Target, a bacterial CobW/HypB/UreG nucleotide-binding domain-containing protein: MGMKTKLILVGGFLGAGKTTLLGEAARQLSQTGRKVGLITNDQASELVDTVYLEQTGTEVSEVSGSCFSCNFPGFMEAIDHVNAHKPADIIIAEPVGSCTDLSATILQPLKEKFADKLSVAPLSVLVDPRQLTDILDGRTAGLHPSAAYILRKQLEEADLIVINKTDLLTPLAVEILKKRTAEEWPLASVYAISAKTGEGLAAWLHEAQQRTRAGTHLAEVDYDTYAEGEAVLGWLNATIELQSQGADWDTLGRNLLNSLRSRFDSLNAAIGHVKLLIATDKGYVIGNITGAKDSLDIRESAGTGRKAQLTLNARVQMEPDLLEGIVKEEIAKAQADKITATIAVLKCLKPGRSNPTYRYGTIVG

Starting design, a 74-residue minibinder: KKIYIEFSDDENAISMDEIEEILEDEGIDYERNDDENRIEVDDKYKEKIIDIFVKLKGENKGKPGYEPEVEEVD

Folding the sequences together gives this model.
């Protein structure tokens, strides 16, 4: 029992780019000969993140139904599963994007109870620079105040705040944002990266692997406000089978995201995150939007073809029945373009109150 | 080396005149370039420029696009 698996927990709110980061981090670590496992987490099955990360060839395990904190045994089972065939040197885990209090509910129990199995890395919290700027400016990142509360608490508990999407900023703008961030959360170390280009990842990964102090502080979290924030967004996960004589899947994905954006905007429904992946036997396209103007991001290509599988995740401030209806209507519009769309699975719900397995009031170690 | 402070036509953006006033109050030498819609500052003032822009945070009335873009150039 020489080396213990290093657990890197990557928190961050919806739209921060955690899934892209996990994929790029796994790629870079594997190039150095490290064995990497990935764990995803969501309120329901049919998560785009899991489908995407499986395309990378890295071992992926999904925990669904609740956040890791509320299903700590399930989280430990996922770790054991990733380690079953080829023990990982590093596991990178992505909790549900609307969950916080991870230092108290995950890192402290891991340090106290599982130190013989795991080495716990500093808590990383990934953040979108537009959402971060809005929060620093006293705004809500386009969200209900209770949902924005969750984003602030994620940043408050971080050991490492990781500003993503620096490919969208000038170097001096990055320096300014880093300084603002460090002044607001002085207990955290601030990093700046582009998960998309890989820039800055090496420095962050080095710190995550080498730093031995993890979970060094706790956020003060009011669980009534937290529960209100979790209930703000309706959550929809769907898998749709697509058939056509020769559809352009990239265009379908772009059009669907734009139509959904337009529908939600017309209803003044705040968007946490909408993400889709269209997969074929030849490739995939992945796209996402947040509430930010011009947030549409589409990568890769599924090309044209006769068959595809669409995975769609929507996190939008509206009642589940309305969200489900809008999504079904927009999928049905694709059929007017000589595409047959059959909903194989659809789950739509509001998250429940967090009831963590553990919640520590003090720092372990 | 120079720092370019590049302004937009956004109606919510801080004006060049307002930034000039701040630079003058801080004793920072600058050149105004109306054709390129920018202010140019020697890189020796980099730390002061960073501090100025950190101070411009939330006071912009919470509207996106208030702060100009900043860039170091050769």

The site centres on a target helix carrying Leu172, Ile176, Lys179 and Arg180, with Thr170 in the preceding loop. The binder lays its second helix against these helical residues, while its fourth strand meets Thr170. All structures and binding outcomes here are computed predictions, not measurements. Each design edits the incumbent, the best design so far.

## Design 1: V54Y

Binder Val54, in helix 2, rests against target Ile176, Lys179 and Arg180. The likely effect of V54Y is that predicted binding gets much weaker. The variant cannot be placed reliably, perhaps because tyrosine is too bulky for this spot. The starting design stays.

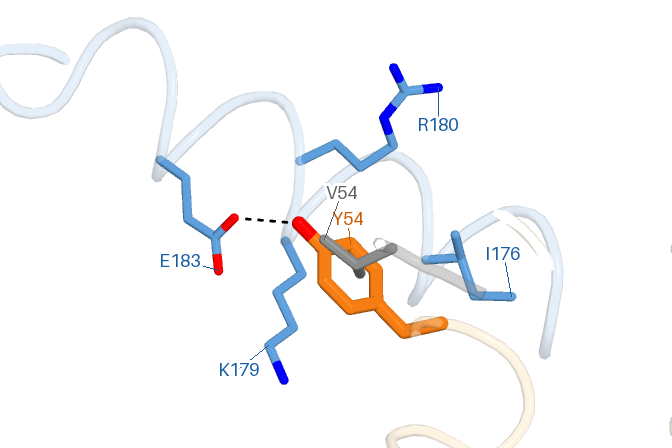
V54Y beside target Ile176, Lys179, Arg180 and Glu183, with the old side chain gray, the new one orange and target residues blue. Each close-up shows one of several predicted models, with close polar atoms joined by dashes; a bond that most other predictions lack is treated as absent in the text.

## Design 2: V54P

The same valine, nestled among target Ile176, Lys179 and Arg180, becomes proline. So here's the deal with the V54P variant: it is predicted to bind far worse. No dependable binding mode emerges. Proline lacks a backbone amide hydrogen and may distort helix 2. Valine stays.

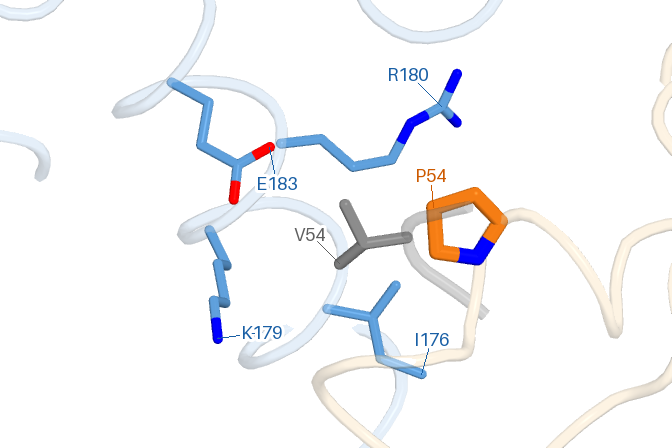
V54P, laid onto the earlier design's pose, with target Ile176, Lys179, Arg180 and Glu183.

## Design 3: E69R

Binder Glu69, in strand 4, has no lasting contact with the target. Per the model, binding after E69R moves neither up nor down appreciably. Arg69 only grazes target Thr170, probably too little for the charge reversal to matter. The edit is not kept.

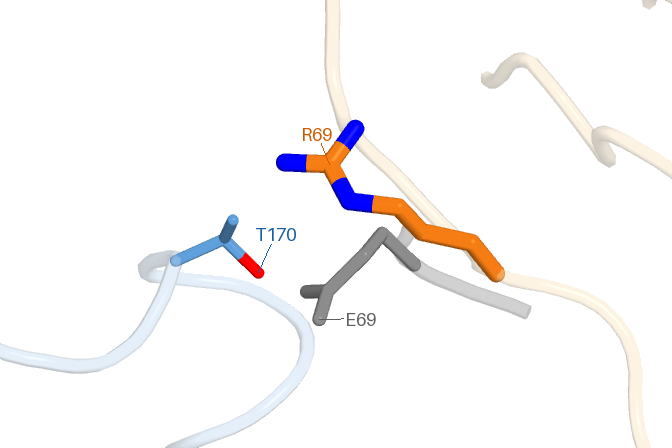
E69R with target Thr170.

## Design 4: D51Q/V70T

Binder Asp51, in helix 2, forms a salt bridge with target Lys179. Binder Val70, in strand 4, makes a backbone hydrogen bond to target Thr170 and leans on Leu172. As far as predicted binding goes, D51Q/V70T is detrimental. The variant's placement is uncertain. Losing the charge pair or putting a hydroxyl beside leucine could be responsible, but the effects cannot be separated. Both edits are dropped.

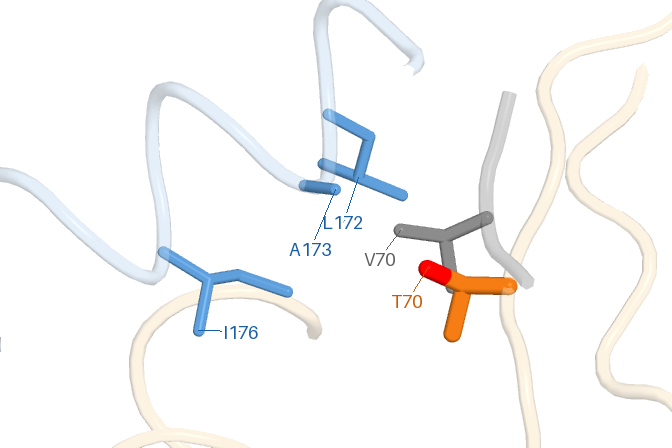
V70T with target Leu172, Ala173 and Ile176.

## Design 5: G62Y

Binder Gly62 lies in a loop that brushes target Arg139. If this binder is edited by G62Y, it is expected to bind less strongly. There is no trustworthy complex to inspect, though the loop may need glycine's flexibility or small size. Glycine stays.

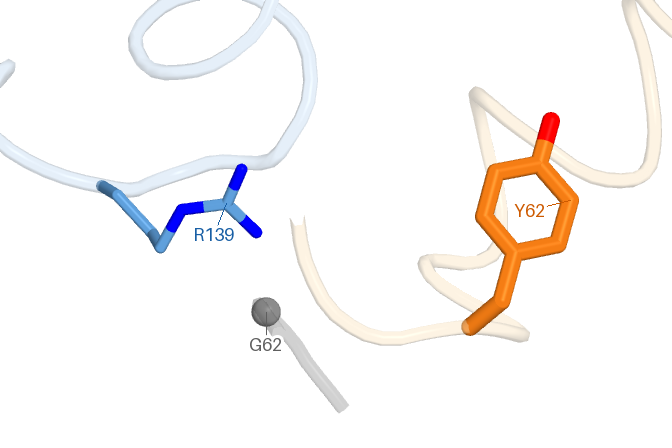
G62Y, laid onto the earlier design's pose, with target Arg139.

## Design 6: K57L

Binder Lys57, in helix 2, lies against target Arg180. The likely effect of K57L is that modelled binding gets much stronger. Leu57 keeps that contact, and binder Gly62 gains a backbone-to-backbone hydrogen bond with target Asp137. Leucine plausibly covers the hydrocarbon stem of Arg180 without bringing another positive charge close, and the loop's new bond may also help. This design becomes the incumbent.

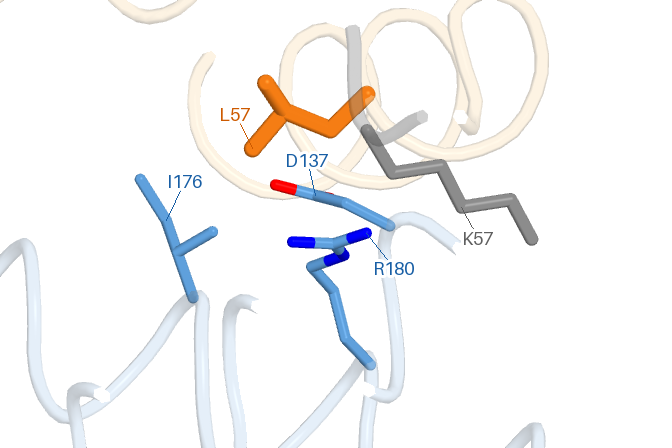
K57L with target Asp137, Ile176 and Arg180.

## Design 7: V54Y

With Leu57 now in the binder, tyrosine again replaces the valine touching target Ile176, Lys179 and Arg180. Here's the deal with this variant: its computed binding is far worse. It again has no reliable placement, suggesting that room at position 54 is limited with either neighbour at 57. The incumbent stands.

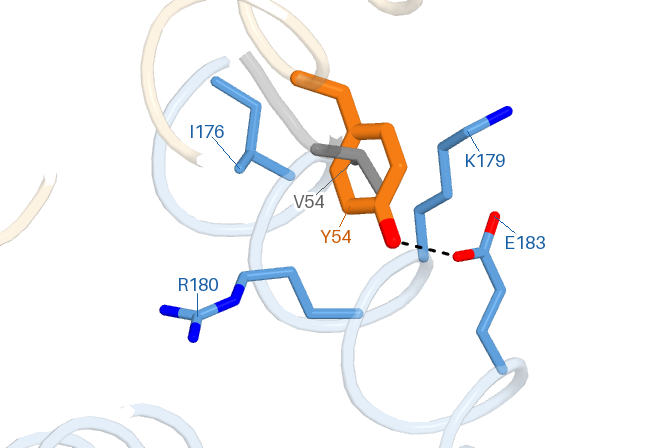
V54Y with target Ile176, Lys179, Arg180 and Glu183.

## Design 8: I3F/L57A

Binder Ile3, in strand 1, touches target Leu172, while binder Leu57 meets target Arg180. Per the model, binding after I3F/L57A moves sharply downward relative to the incumbent. Both new residues keep those partners, and binder Glu67 gains a salt bridge with Arg180, so the contacts alone do not explain the loss. Alanine may cover too little surface, or phenylalanine may fit poorly. Neither is kept.

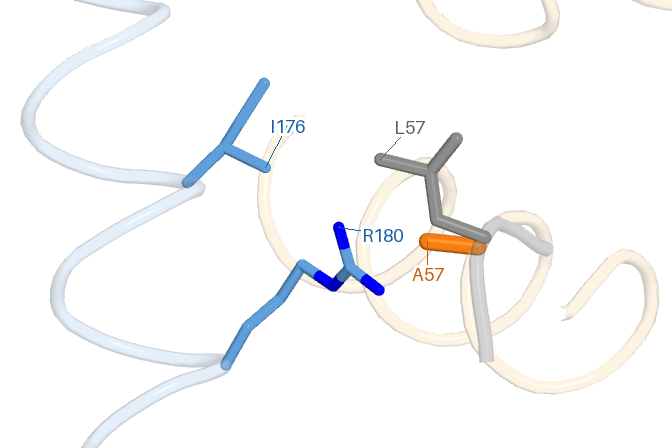
L57A with target Ile176 and Arg180.

## Design 9: E67H/V70Y

Binder Glu67, in a loop, sits near the similarly charged target Asp137, and binder Val70 contacts target Thr170 and Leu172. As far as predicted binding goes, E67H/V70Y is roughly neutral. His67 hydrogen-bonds to Asp137. Tyr70 retains the backbone bond and the Leu172 contact, and also reaches target Ala173 and Ile176. Why these additions bring no net gain is unclear. The incumbent is unchanged.

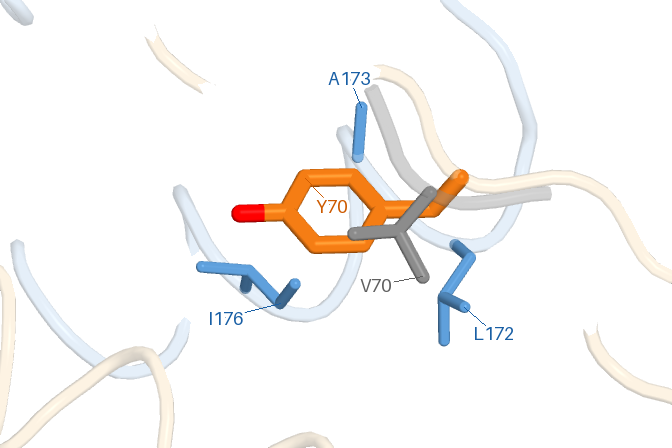
V70Y with target Leu172, Ala173 and Ile176.

## Design 10: L57W/K61E

Binder Leu57 rests on target Arg180, and the binder's loop residue Lys61 lies against target Asp137 and Gly138. Edited by L57W/K61E, this binder is expected to bind far less strongly. No convincing arrangement is found. Tryptophan may be too large, or Glu61 may be repelled by Asp137, and neither can be blamed alone. Both are discarded.

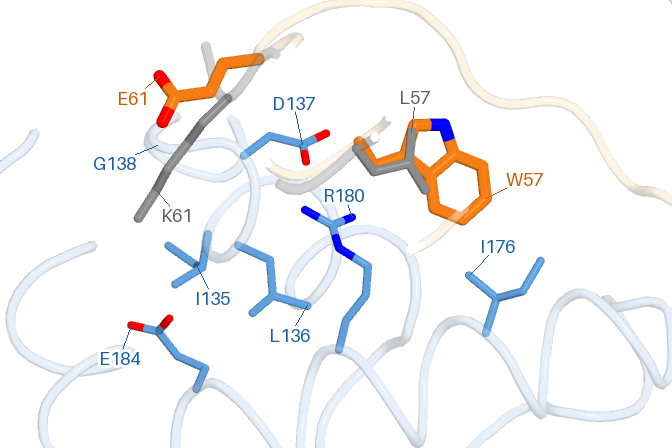
L57W/K61E with target residues including Asp137, Gly138, Ile176 and Arg180.

## Design 11: E71S

Binder Glu71, in strand 4, touches target Thr170. The likely effect of E71S is that predicted binding stays about the same. Ser71 still touches Thr170, so this contact seems to need neither glutamate's length nor its charge. Glu71 stays.

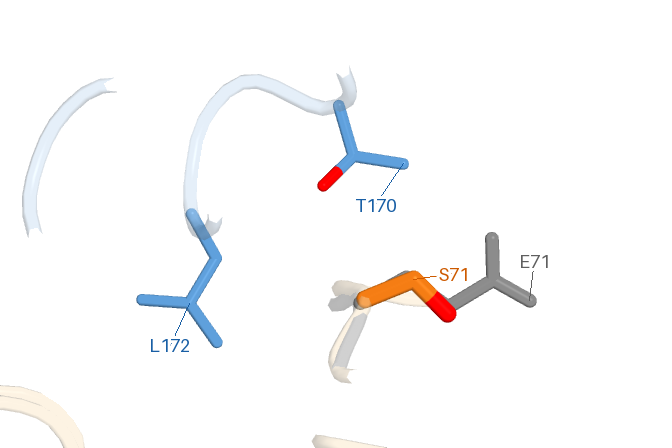
E71S with target Thr170 and Leu172.

## Design 12: L57D/E67A

Binder Leu57 lies against target Arg180, and binder Glu67 is close to target Asp137. Here's the deal with L57D/E67A: it binds far worse in the model. Asp57 touches Arg180 and forms a salt bridge with it, while Ala67 removes the like-charge pairing and makes no lasting contact. The charges look better matched, so lost nonpolar packing or aspartate's low helix propensity may be the cost, though E67A could contribute. Neither edit is kept.

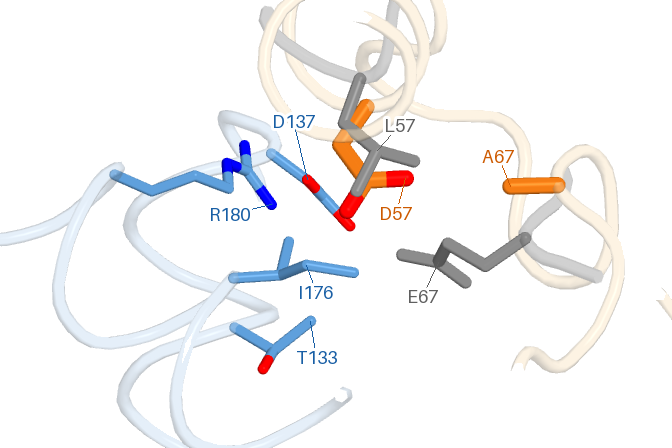
L57D/E67A with target Thr133, Asp137, Ile176 and Arg180.

## Design 13: D43S/G58N

Binder Asp43, in a loop, has no persistent target contact, and binder Gly58, in helix 2, just skims target Arg180. Per the model, binding after D43S/G58N moves upward. Asn58 hydrogen-bonds to Arg180, whereas Ser43 still has no regular partner. An amide oxygen suits arginine's hydrogen-bond donors, making this bond a plausible cause, but neither edit is tested alone. Both join Leu57 in the new incumbent.

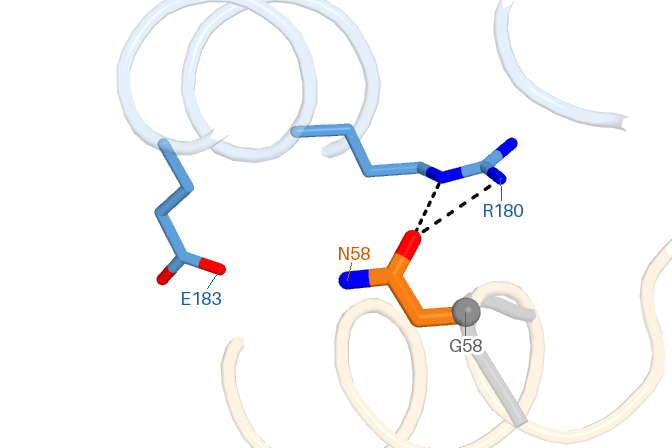
G58N with target Arg180 and Glu183.

## Design 14: E71R

Binder Glu71, still against target Thr170, becomes arginine. As far as computed binding goes, E71R is about neutral. Arg71 keeps the contact. Elsewhere, binder Lys61 gains a salt bridge with target Glu184, and binder Glu67 comes near the negative charge of target Asp137. These shifts may offset each other, and position 71 again appears tolerant. The edit is not carried forward.

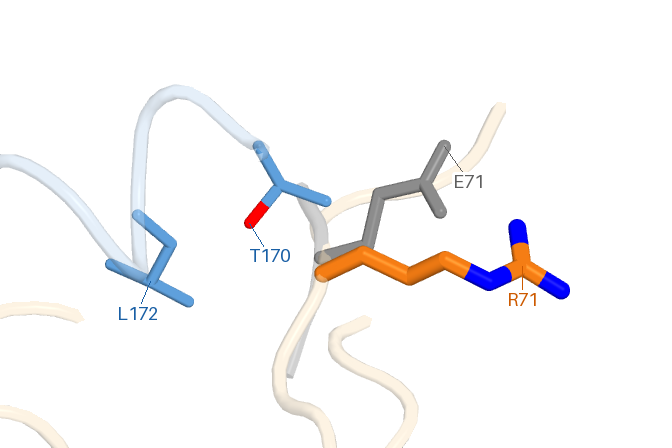
E71R with target Thr170 and Leu172.

## The resulting binder

The best design overall carries D43S/K57L/G58N: KKIYIEFSDDENAISMDEIEEILEDEGIDYERNDDENRIEVDSKYKEKIIDIFVKLLNENKGKPGYEPEVEEVD

It is predicted to bind far better than the starting design, and its interface is modelled with confidence.

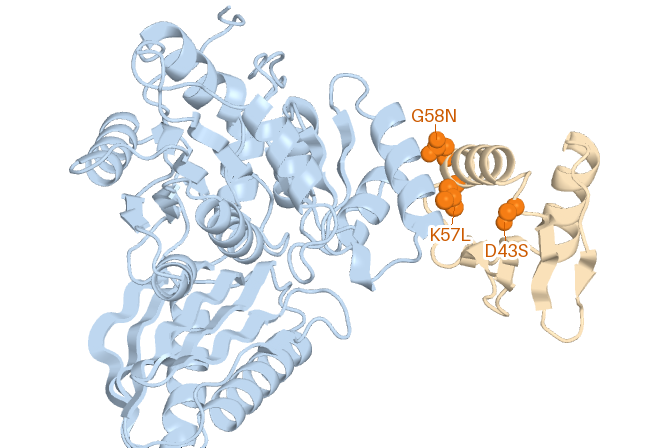
The whole final complex, with the target pale blue, the binder pale orange and the side chains changed by D43S/K57L/G58N as orange spheres.

## What the target wants

The predictions favor a largely nonpolar face over target Leu172 and Ile176. Binder Ile3, Lys46, Ile50 and Val70 surround Leu172, while binder Ile50, Phe53 and Val54 cover Ile176. Position 54 does best with compact valine among the residues tried. Beside target Arg180, the favored choice is a medium-sized aliphatic side chain at binder position 57, as the isolated K57L edit shows, probably helped by a hydrogen-bond acceptor at 58.

Polar contacts frame this patch. Binder Asp51 pairs with target Lys179, binder Val70 makes a backbone bond to target Thr170, and binder Lys61 and Gly62 bond to the backbones of target Leu136 and Asp137, respectively. The predictions favor keeping glycine at 62 and, less certainly, the acid at 51 and lysine at 61. Binder positions 69 and 71 tolerate the edits tried without gaining from them.

The predictions argue against tyrosine or proline at 54 and tyrosine at 62. Very small, very large or acidic residues at 57 also look unwise, although each appears only alongside another edit. An added salt bridge or wider contact does not by itself ensure better predicted binding.